Mutating a minibinder against a sulfatase-modifying factor enzyme-like protein

The target is a sulfatase-modifying factor enzyme-like domain-containing protein from Planctomycetaceae.

Target sequence: MSKFIRESAVTLPEQLTLPLSSEVSMEFRLIQPGRFRMGSRDGDSNEQPVHLVEITHRYYMGIYPVTQEQFTVWTESEGFDHENEFPGNPHHPAENIRWNEARDFCEWWAREHQSHLPPGLIAGLPSEAEWEYACRAGTETEYHTGDGAAALSAVGWFAENSESKTHPVGEKLPNDFGLYDMHGNVWEWCSDAIDANAYRKRVAGARDPGVKASDIGKSEEDAYRVLRGGSWNFSEWWCRAAYRNWRKPVIRYWDRGFRVCLFLGPCPDEPDSTEAESEPVPGDGVRREAETQSQGTGGDAAEVNLSESHFPSRSDGTQF

Starting binder sequence: VSKETLLKKHREVMGVFQEVVDKYDFGKAEIRQMEKEGFDYLEENFEEEEVDEEEVREIFLSV

Here is the predicted structure of the unmutated complex.
């Protein structure tokens, strides 16, 4: 039930370049709301059913994964070192990133640039649905350029073409939304906790879906988090737009990074916005990521079938 | 564990994977599962300096 009433109150350029420091910036594309078919018919069981998702809001998405030079601005500001496995070119994606660190970067980033943003923008990780919507950019194929490894080779770095390493961002072709490296290079953290059954709960469709840790009876620290897009060391199957990966939020590894999104929160002076989405409270302090509901870490409860999310995909556990 | 060690381990595990795939006539779903098992092994054992190739082979063959 979201509305786009914010457009008239906030001017949103189609492209946005924001400084992280005097010499380092981050580029964003405005993603328009829309509908798409999420999942795959022929993929793992957790990618099924294919279901209609409506993204009801505009948001900015970084046109690249966060680069090593961009991440270094944060780590130097916080007084710690971060070790990438593929250093050298500062435009390689940052990797060895824990989910927690990706969230902390976004919180820090929003605070550092709040005075230069239209009022109400909040930095955060994309939801899994926002990620897949932006990755597909209107397509329903395995990769936004088509099906098969040849289509992937035009747009992504994966096991067959990466030479066993990450590559500088933006060297492959972008999708129709102007986003790069949505397939391959590094896995990208999303905000969602993994729920292998989420799509079955959405067979009738969903508006702005997302899975919070509390939805699966986990704390923020314990919930396994979604990774999307595949990476330089995985074959083409794992790099499909629909493929869902997950890992513990505290584990770093050389194949995963993230990209930043900027979200509009409710303007305090605008009409009541409770009718659609959770109500982001402007006074929630500086933790302004789209986490108006993130504090819902609740009891323990039904452990997602995540005991399988560490090993062979539970999608294959369907041993049909 | 150094990058060089991680790359060596990756090559060893994926080498055993390819050996098994080449030697037997597995279906596509089984091959995908084996590949995932290899990636999971590497991540779960990233602190180890060595790969136990026989253990890895047994993991693949038990898919």
């Amino acid at each position: 039930m979201s509305k786009f009433i914010r457009e008239s109150a906030v001017t949103l350029p189609e492209q946005l370049t924001l400084p992280l420091s005097s010499e380092v910036s981050m580029e964003f594309r405005l993603i328009q709301p829309g509908r798409f078919r999420m999942g795959s018919r022929d993929g793992d069981s957790n990618e099924q059913p294919v279901h209609l998702v409506e993204i009801t809001h505009r948001y900015y998405m970084g046109i690249y994964p966060v680069t090593q030079e961009q991440f270094t601005v944060w780590t130097e500001s916080e007084g710690f070192d971060h070790e990438n496995e593929f250093p050298g070119n500062p435009h390689h994606p940052a990797e060895n990133i824990r989910w927690n660190e990706a969230r902390d970067f976004c919180e820090w980033w929003a605070r550092e640039h709040q005075s230069h943003l239209p009022p109400g923008l909040i930095a955060g990780l994309p939801s899994e649905a926002e990620w897949e919507y932006a990755c597909r950019a209107g397509t329903e194929t395995e990769y936004h350029t088509g099906d098969g490894a040849a289509a992937l080779s035009a747009v992504g770095w994966f096991a067959e073409n990466s030479e066993s390493k990450t590559h500088p961002v933006g060297e492959k072709l972008p999708n129709d939304f102007g986003l790069y490296d949505m397939h391959g290079n590094v896995w990208e953290w999303c905000s969602d906790a993994i729920d292998a059954n989420a799509y079955r709960k959405r067979v009738a469709g969903a508006r702005d879906p997302g899975v919070k840790a509390s939805d699966i009876g986990k704390s923020e620290e314990d919930a396994y988090r979604v990774l999307r897009g595949g990476s330089w060391n995985f074959s083409e199957w794992w790099c499909r737009a629909a493929y869902r990966n997950w890992r513990k939020p505290v584990i770093r590894y050389w194949d995963r990074g993230f990209r930043v999104c900027l979200f509009l929160g409710p303007c305090p002076d605008e009409p009541d916005s409770t009718e659609a989405e959770s109500e982001p409270v402007p006074g929630d302090g500086v933790r302004r990521e789209a986490e108006t509901q993130s504090q819902g870490t609740g009891g323990d409860a039904a452990e997602v079938n995540l005991s399988e999310s560490h090993f062979p995909s539970r999608s294959d556990g369907t041993q049909f | 564990v150094s990058k060089e060690t991680l790359l060596k381990k990756h090559r060893e595990v994926m080498g055993v994977f390819q050996e098994v795939v080449d030697k037997y006539d597995f279906g596509k779903a089984e091959i995908r599962q084996m590949e995932k098992e290899g990636f999971d092994y590497l991540e779960e054992n990233f602190e180890e300096e060595e790969v136990d190739e026989e253990e890895v082979r047994e993991i693949f063959l038990s898919v």

Every structure described here is computed rather than measured, as is every gain, loss or lack of change in binding.

The first mutant is H10F+R32E. In the starting binder, H10 in helix 1 rests against the target's W254, and R32 in helix 2 lies on the target's W237. For this variant, the predicted strength of binding shrinks sharply. No reliable binding pose emerges. Arginine suits the electron-rich face of a tryptophan better than glutamate does, which may explain the loss, but H10F could also contribute.

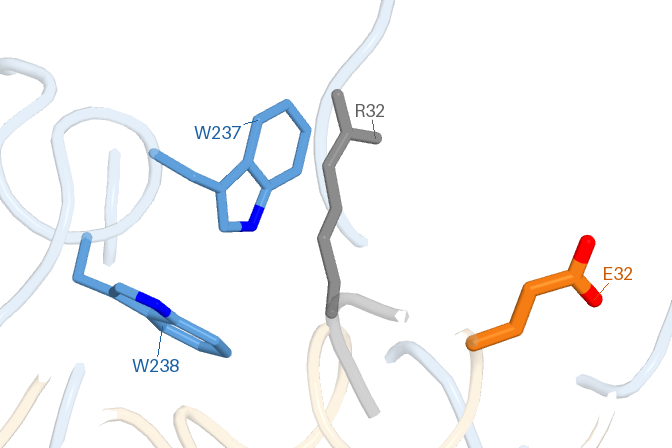
R32E is laid onto the earlier design's pose near target W237 and W238, with the old side chain gray, the new one orange and target residues blue. Dashes in these pictures mark polar contacts in a single prediction; the text goes by what most predictions agree on, which may be fewer bonds.

E35D+D40S changes two acidic residues in helix 2. E35 hydrogen-bonds to the target's S235 and W238, while D40 forms a salt bridge with the target's R247. Where these mutations are made, the computed affinity slips a long way. The binder cannot be placed with confidence. Aspartate has less reach than glutamate, and serine has no charge to offer an arginine, so either change could matter.

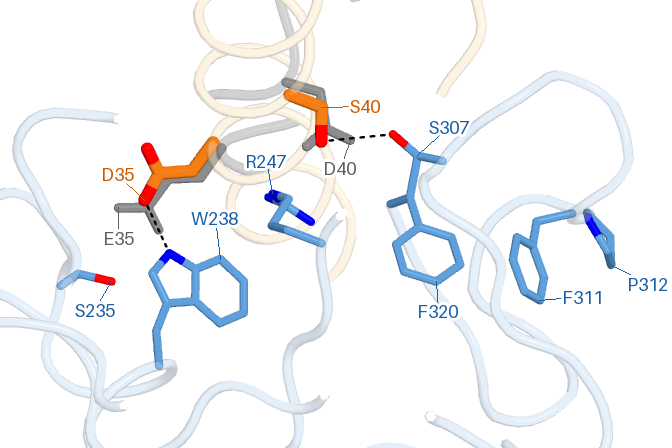
E35D+D40S is shown with target residues including S235, W238 and R247.

L7K+D40M replaces a helix 1 leucine that packs against the target's W254, along with the aspartate paired with the target's R247. With this pair, predicted binding gets much worse. The model finds no convincing complex. Lysine may be a poor substitute for leucine in a hydrophobic contact, though its effect cannot be separated from that of the methionine.

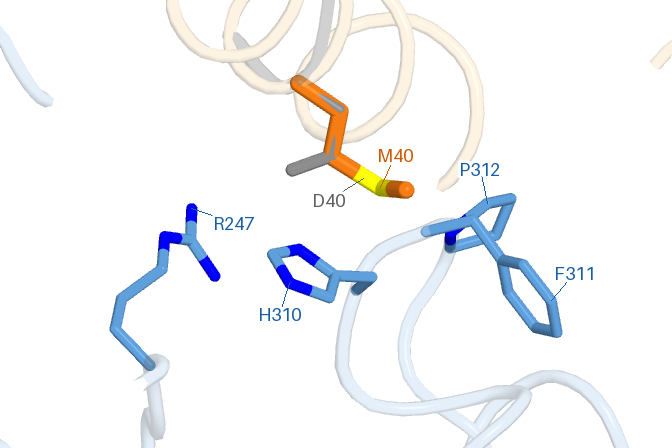
D40M is laid onto the earlier design's pose near target R247, F311 and P312.

E43L+E44V alters neighbors in helix 2. E43 lies against the target's Y253 and forms salt bridges with its R247 and R256, whereas E44 has no lasting contact. Versus the current lead, still the starting binder, this mutant is expected to bind far worse. Its position on the target is uncertain. A likely reason is that leucine leaves the arginines without their acidic partner, although valine, a poor helix former, may add to the cost.

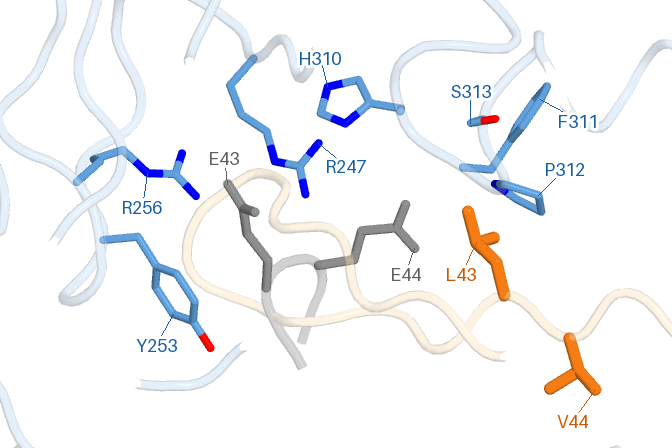
E43L+E44V is laid onto the earlier design's pose near target R247, Y253 and R256.

L6K changes a helix 1 leucine that touches the target's W254. Per the model, binding moves strongly upward. K6 still packs against W254 and also reaches the target's E85, forming a salt bridge. The binder's F46, in a loop, gains contacts with both of those target residues. Lysine probably fits because its hydrocarbon stem can cover the tryptophan while its charged tip meets the glutamate. This mutant becomes the current lead.

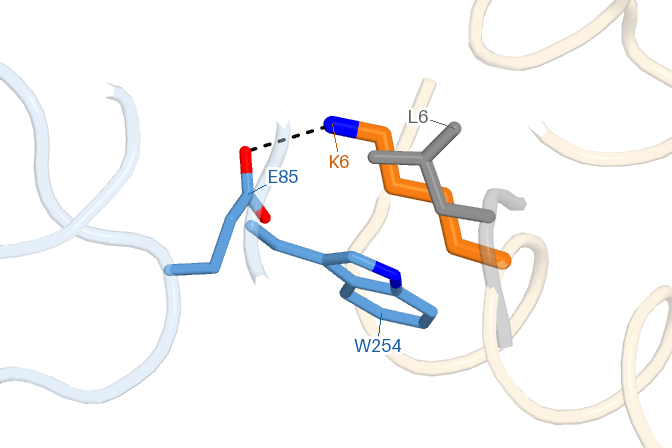
L6K is shown with target E85 and W254.

K3N+E43I comes next. K3, in helix 1, hydrogen-bonds to the backbone of the target's E85 and leans on its F86, while E43 pairs with the target's R247 and R256. For this variant, the modelled strength of binding falls steeply. No dependable pose is found. Isoleucine, like leucine before it, cannot balance the arginines, and the shorter asparagine may also forfeit the contacts of K3.

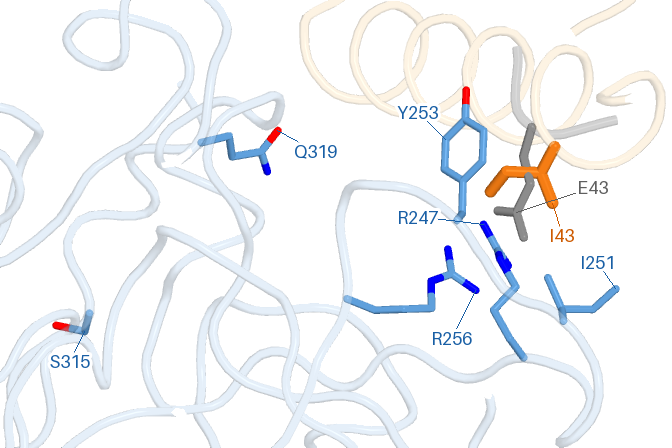
E43I is shown with target residues including R247, Y253 and R256.

E43K+I59Q reverses the charge facing the target's R247 and R256 and replaces a helix 3 isoleucine that makes no regular contact. Where both are made, predicted affinity drops far below that of the current lead. The complex again lacks a trustworthy pose. Repulsion between lysine and the arginines is the natural suspect, and the pattern across the E43 mutants suggests that this site needs an acid, though each carries a second mutation.

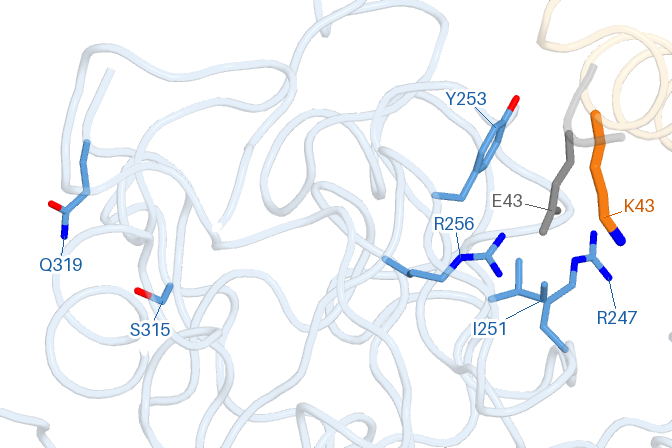
E43K is shown with target residues including R247, I251, Y253 and R256.

H10Y+D40L revisits two positions. In the current lead, H10 only grazes the target's N233, and D40 retains its salt bridge to the target's R247. With these mutations, computed binding gets better. The binder shifts, and Y10 packs against the target's W232, N233 and W254 while hydrogen-bonding to the backbone of N233. L40 merely brushes R247. The larger ring and its hydroxyl plausibly supply the gain, although neither mutation is tested alone. The salt bridge at position 40 appears dispensable in this setting, and both mutations are carried forward.

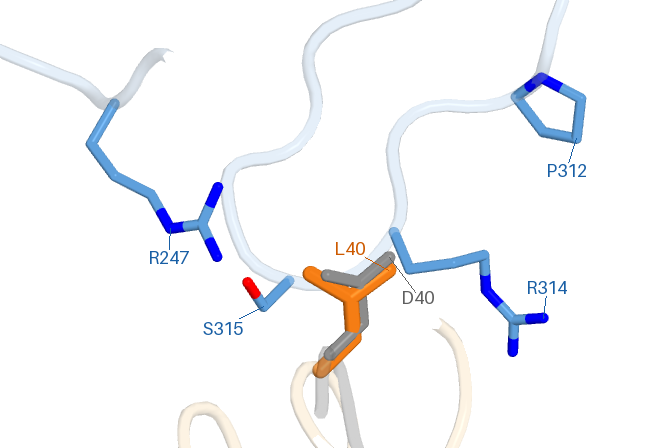
D40L is shown with target R247, P312, R314 and S315.

D22A+F39Q changes a helix 1 aspartate with no persistent target contact and a helix 2 phenylalanine that sits against the target's F234 and W238. Versus the current lead, this mutant is predicted to bind better. A22 likewise makes no lasting contact. Q39 stays against F234 and hydrogen-bonds to both the backbone and the side chain of the target's N233. As the pose adjusts, the binder's E35 gains a hydrogen bond to the backbone of the target's S235. Glutamine seems to satisfy polar groups that phenylalanine cannot, but alanine may also help by stabilizing its helix. The pair joins the current lead.

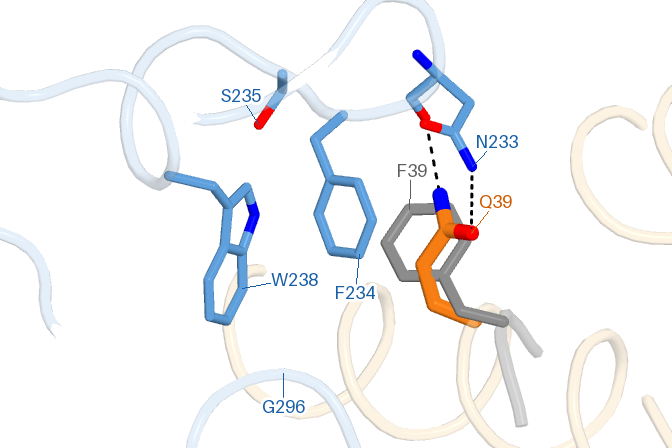
F39Q is shown with target residues including N233, F234, S235 and W238.

I59N changes the helix 3 isoleucine, which still has no regular partner on the target. Per the model, binding moves neither up nor down to any clear degree. The pose shifts and N59 touches the target's F311, but this contact apparently adds little. The current lead keeps I59.

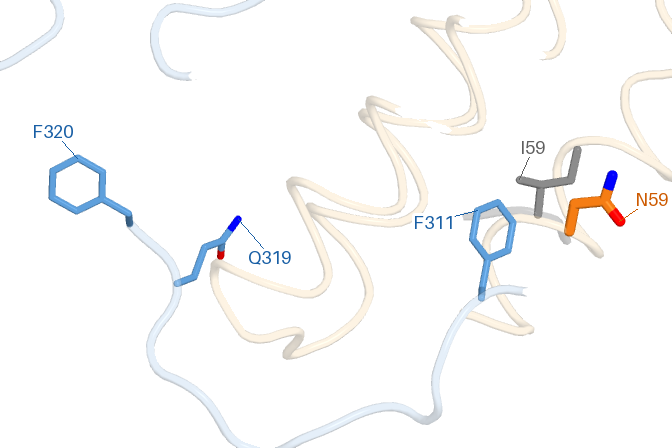
I59N is shown with target F311, Q319 and F320.

L7E+I59H combines another substitution at that peripheral position with the replacement of L7, which now packs against the target's F86 and W254. For this variant, the expected strength of binding shrinks. In an altered pose, E7 keeps the contact with W254 but loses F86, and H59 finds no steady partner. The binder's K3 regains its hydrogen bond to the backbone of the target's E85. Since position 59 tolerates asparagine, the likelier cause is the charge placed between aromatic side chains, a reading that also fits the L7K mutant.

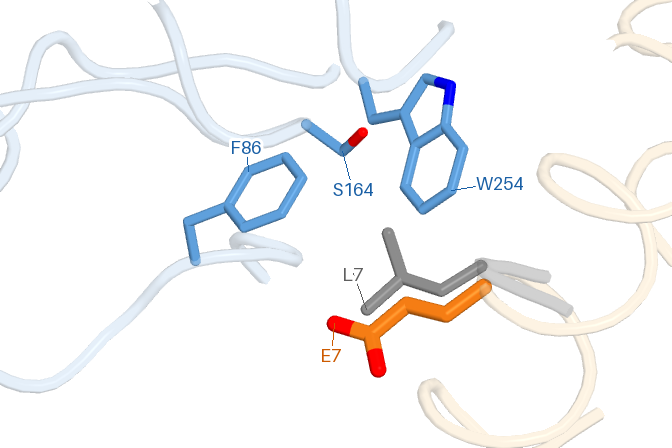
L7E is shown with target F86, S164 and W254.

E35L+L40I acts on helix 2. E35 packs against and hydrogen-bonds to the target's S235 and W238, and L40 now rests on the target's F311. Where these mutations are made, modelled affinity slips severely. No credible pose remains. A leucine side chain cannot make the hydrogen bonds of E35, which is the most evident explanation, though the branched isoleucine may also sit less well in the helix.

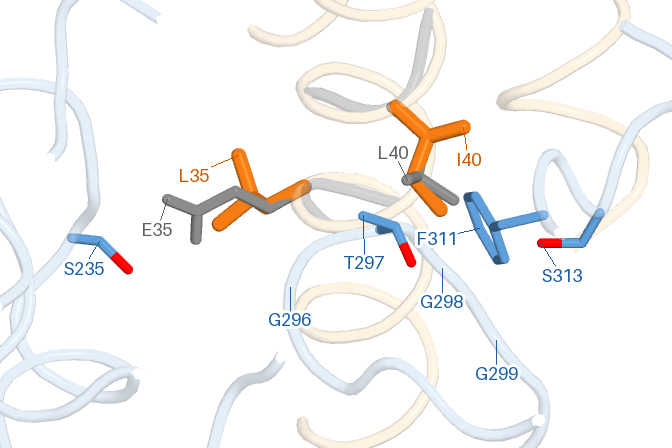
E35L+L40I is laid onto the earlier design's pose near target residues including S235 and F311.

E35D+E44D shortens two glutamates without changing their charge. E35 engages the target's S235 and W238, while E44 now lies against the target's R314. With both shortened, predicted binding gets much worse. The binder moves, and D35 keeps hydrogen bonds to the side chains of S235 and W238 but loses the backbone bond and the packing with S235. D44 no longer holds on to R314. Reach therefore seems to matter as well as charge, and aspartate's weaker preference for helices may contribute at either position.

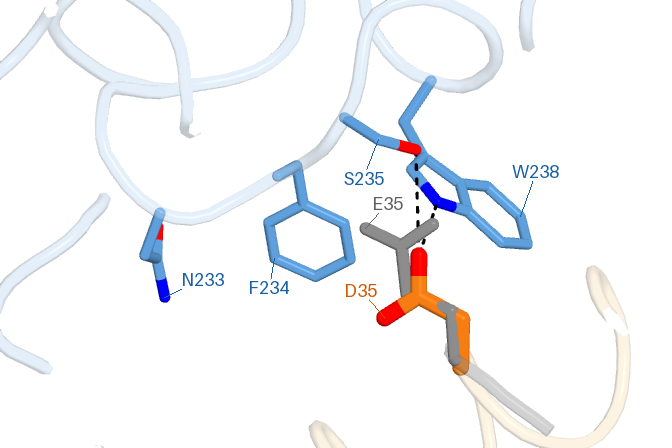
E35D is shown with target N233, F234, S235 and W238.

L40K puts a positive charge in place of the leucine that touches the target's F311. Versus the current lead, this mutant is predicted to bind about equally well. The pose shifts, and K40 gives up F311 and just skims the target's Q319. The leucine's contact thus seems to count for little, and the current lead is retained.

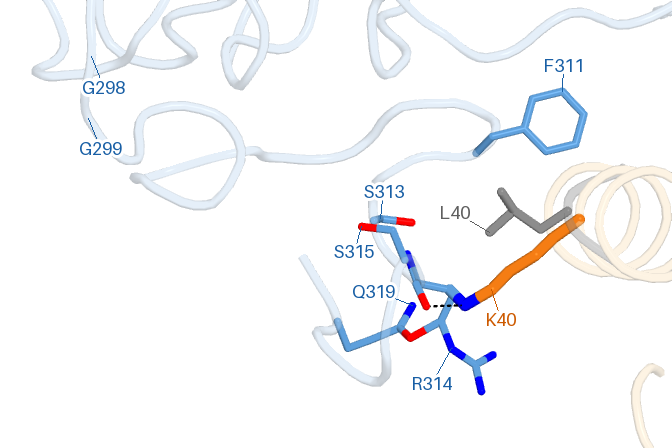
L40K is shown with target residues including F311, R314 and Q319.

The best design overall is L6K+H10Y+D22A+F39Q+D40L. It has a confidently modelled interface and is predicted to bind far better than the starting binder.

Final binder sequence: VSKETKLKKYREVMGVFQEVVAKYDFGKAEIRQMEKEGQLYLEENFEEEEVDEEEVREIFLSV

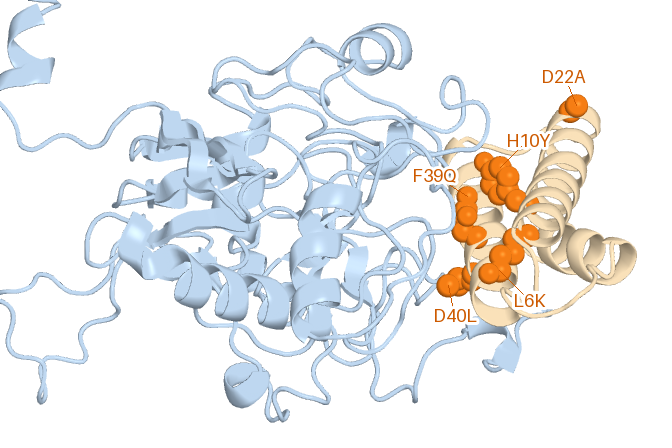
The whole final complex is shown with the target pale blue, the binder pale orange and the side chains that differ from the start as orange spheres.

The predictions favor a binder that covers this target's aromatic residues while satisfying the polar groups beside them. In helix 1, that means lysine at position 6 to span the target's W254 and E85, leucine at 7 against its F86 and W254, and tyrosine at 10 to pack by its W232 and bond to the backbone of its N233. In helix 2, it means glutamate at 35 for the target's S235 and W238, glutamine at 39 for its N233, and glutamate at 43 for its R247 and R256. The binder's K3, R32, K36 and F46 add packing against target aromatics, while positions 40 and 59 allow some variation.

The predictions argue against charge at position 7, a shorter or nonpolar side chain at 35, and a nonpolar or positive one at 43. These cautions all come from paired mutations, so they are less certain than the computed benefit of L6K, which is seen on its own.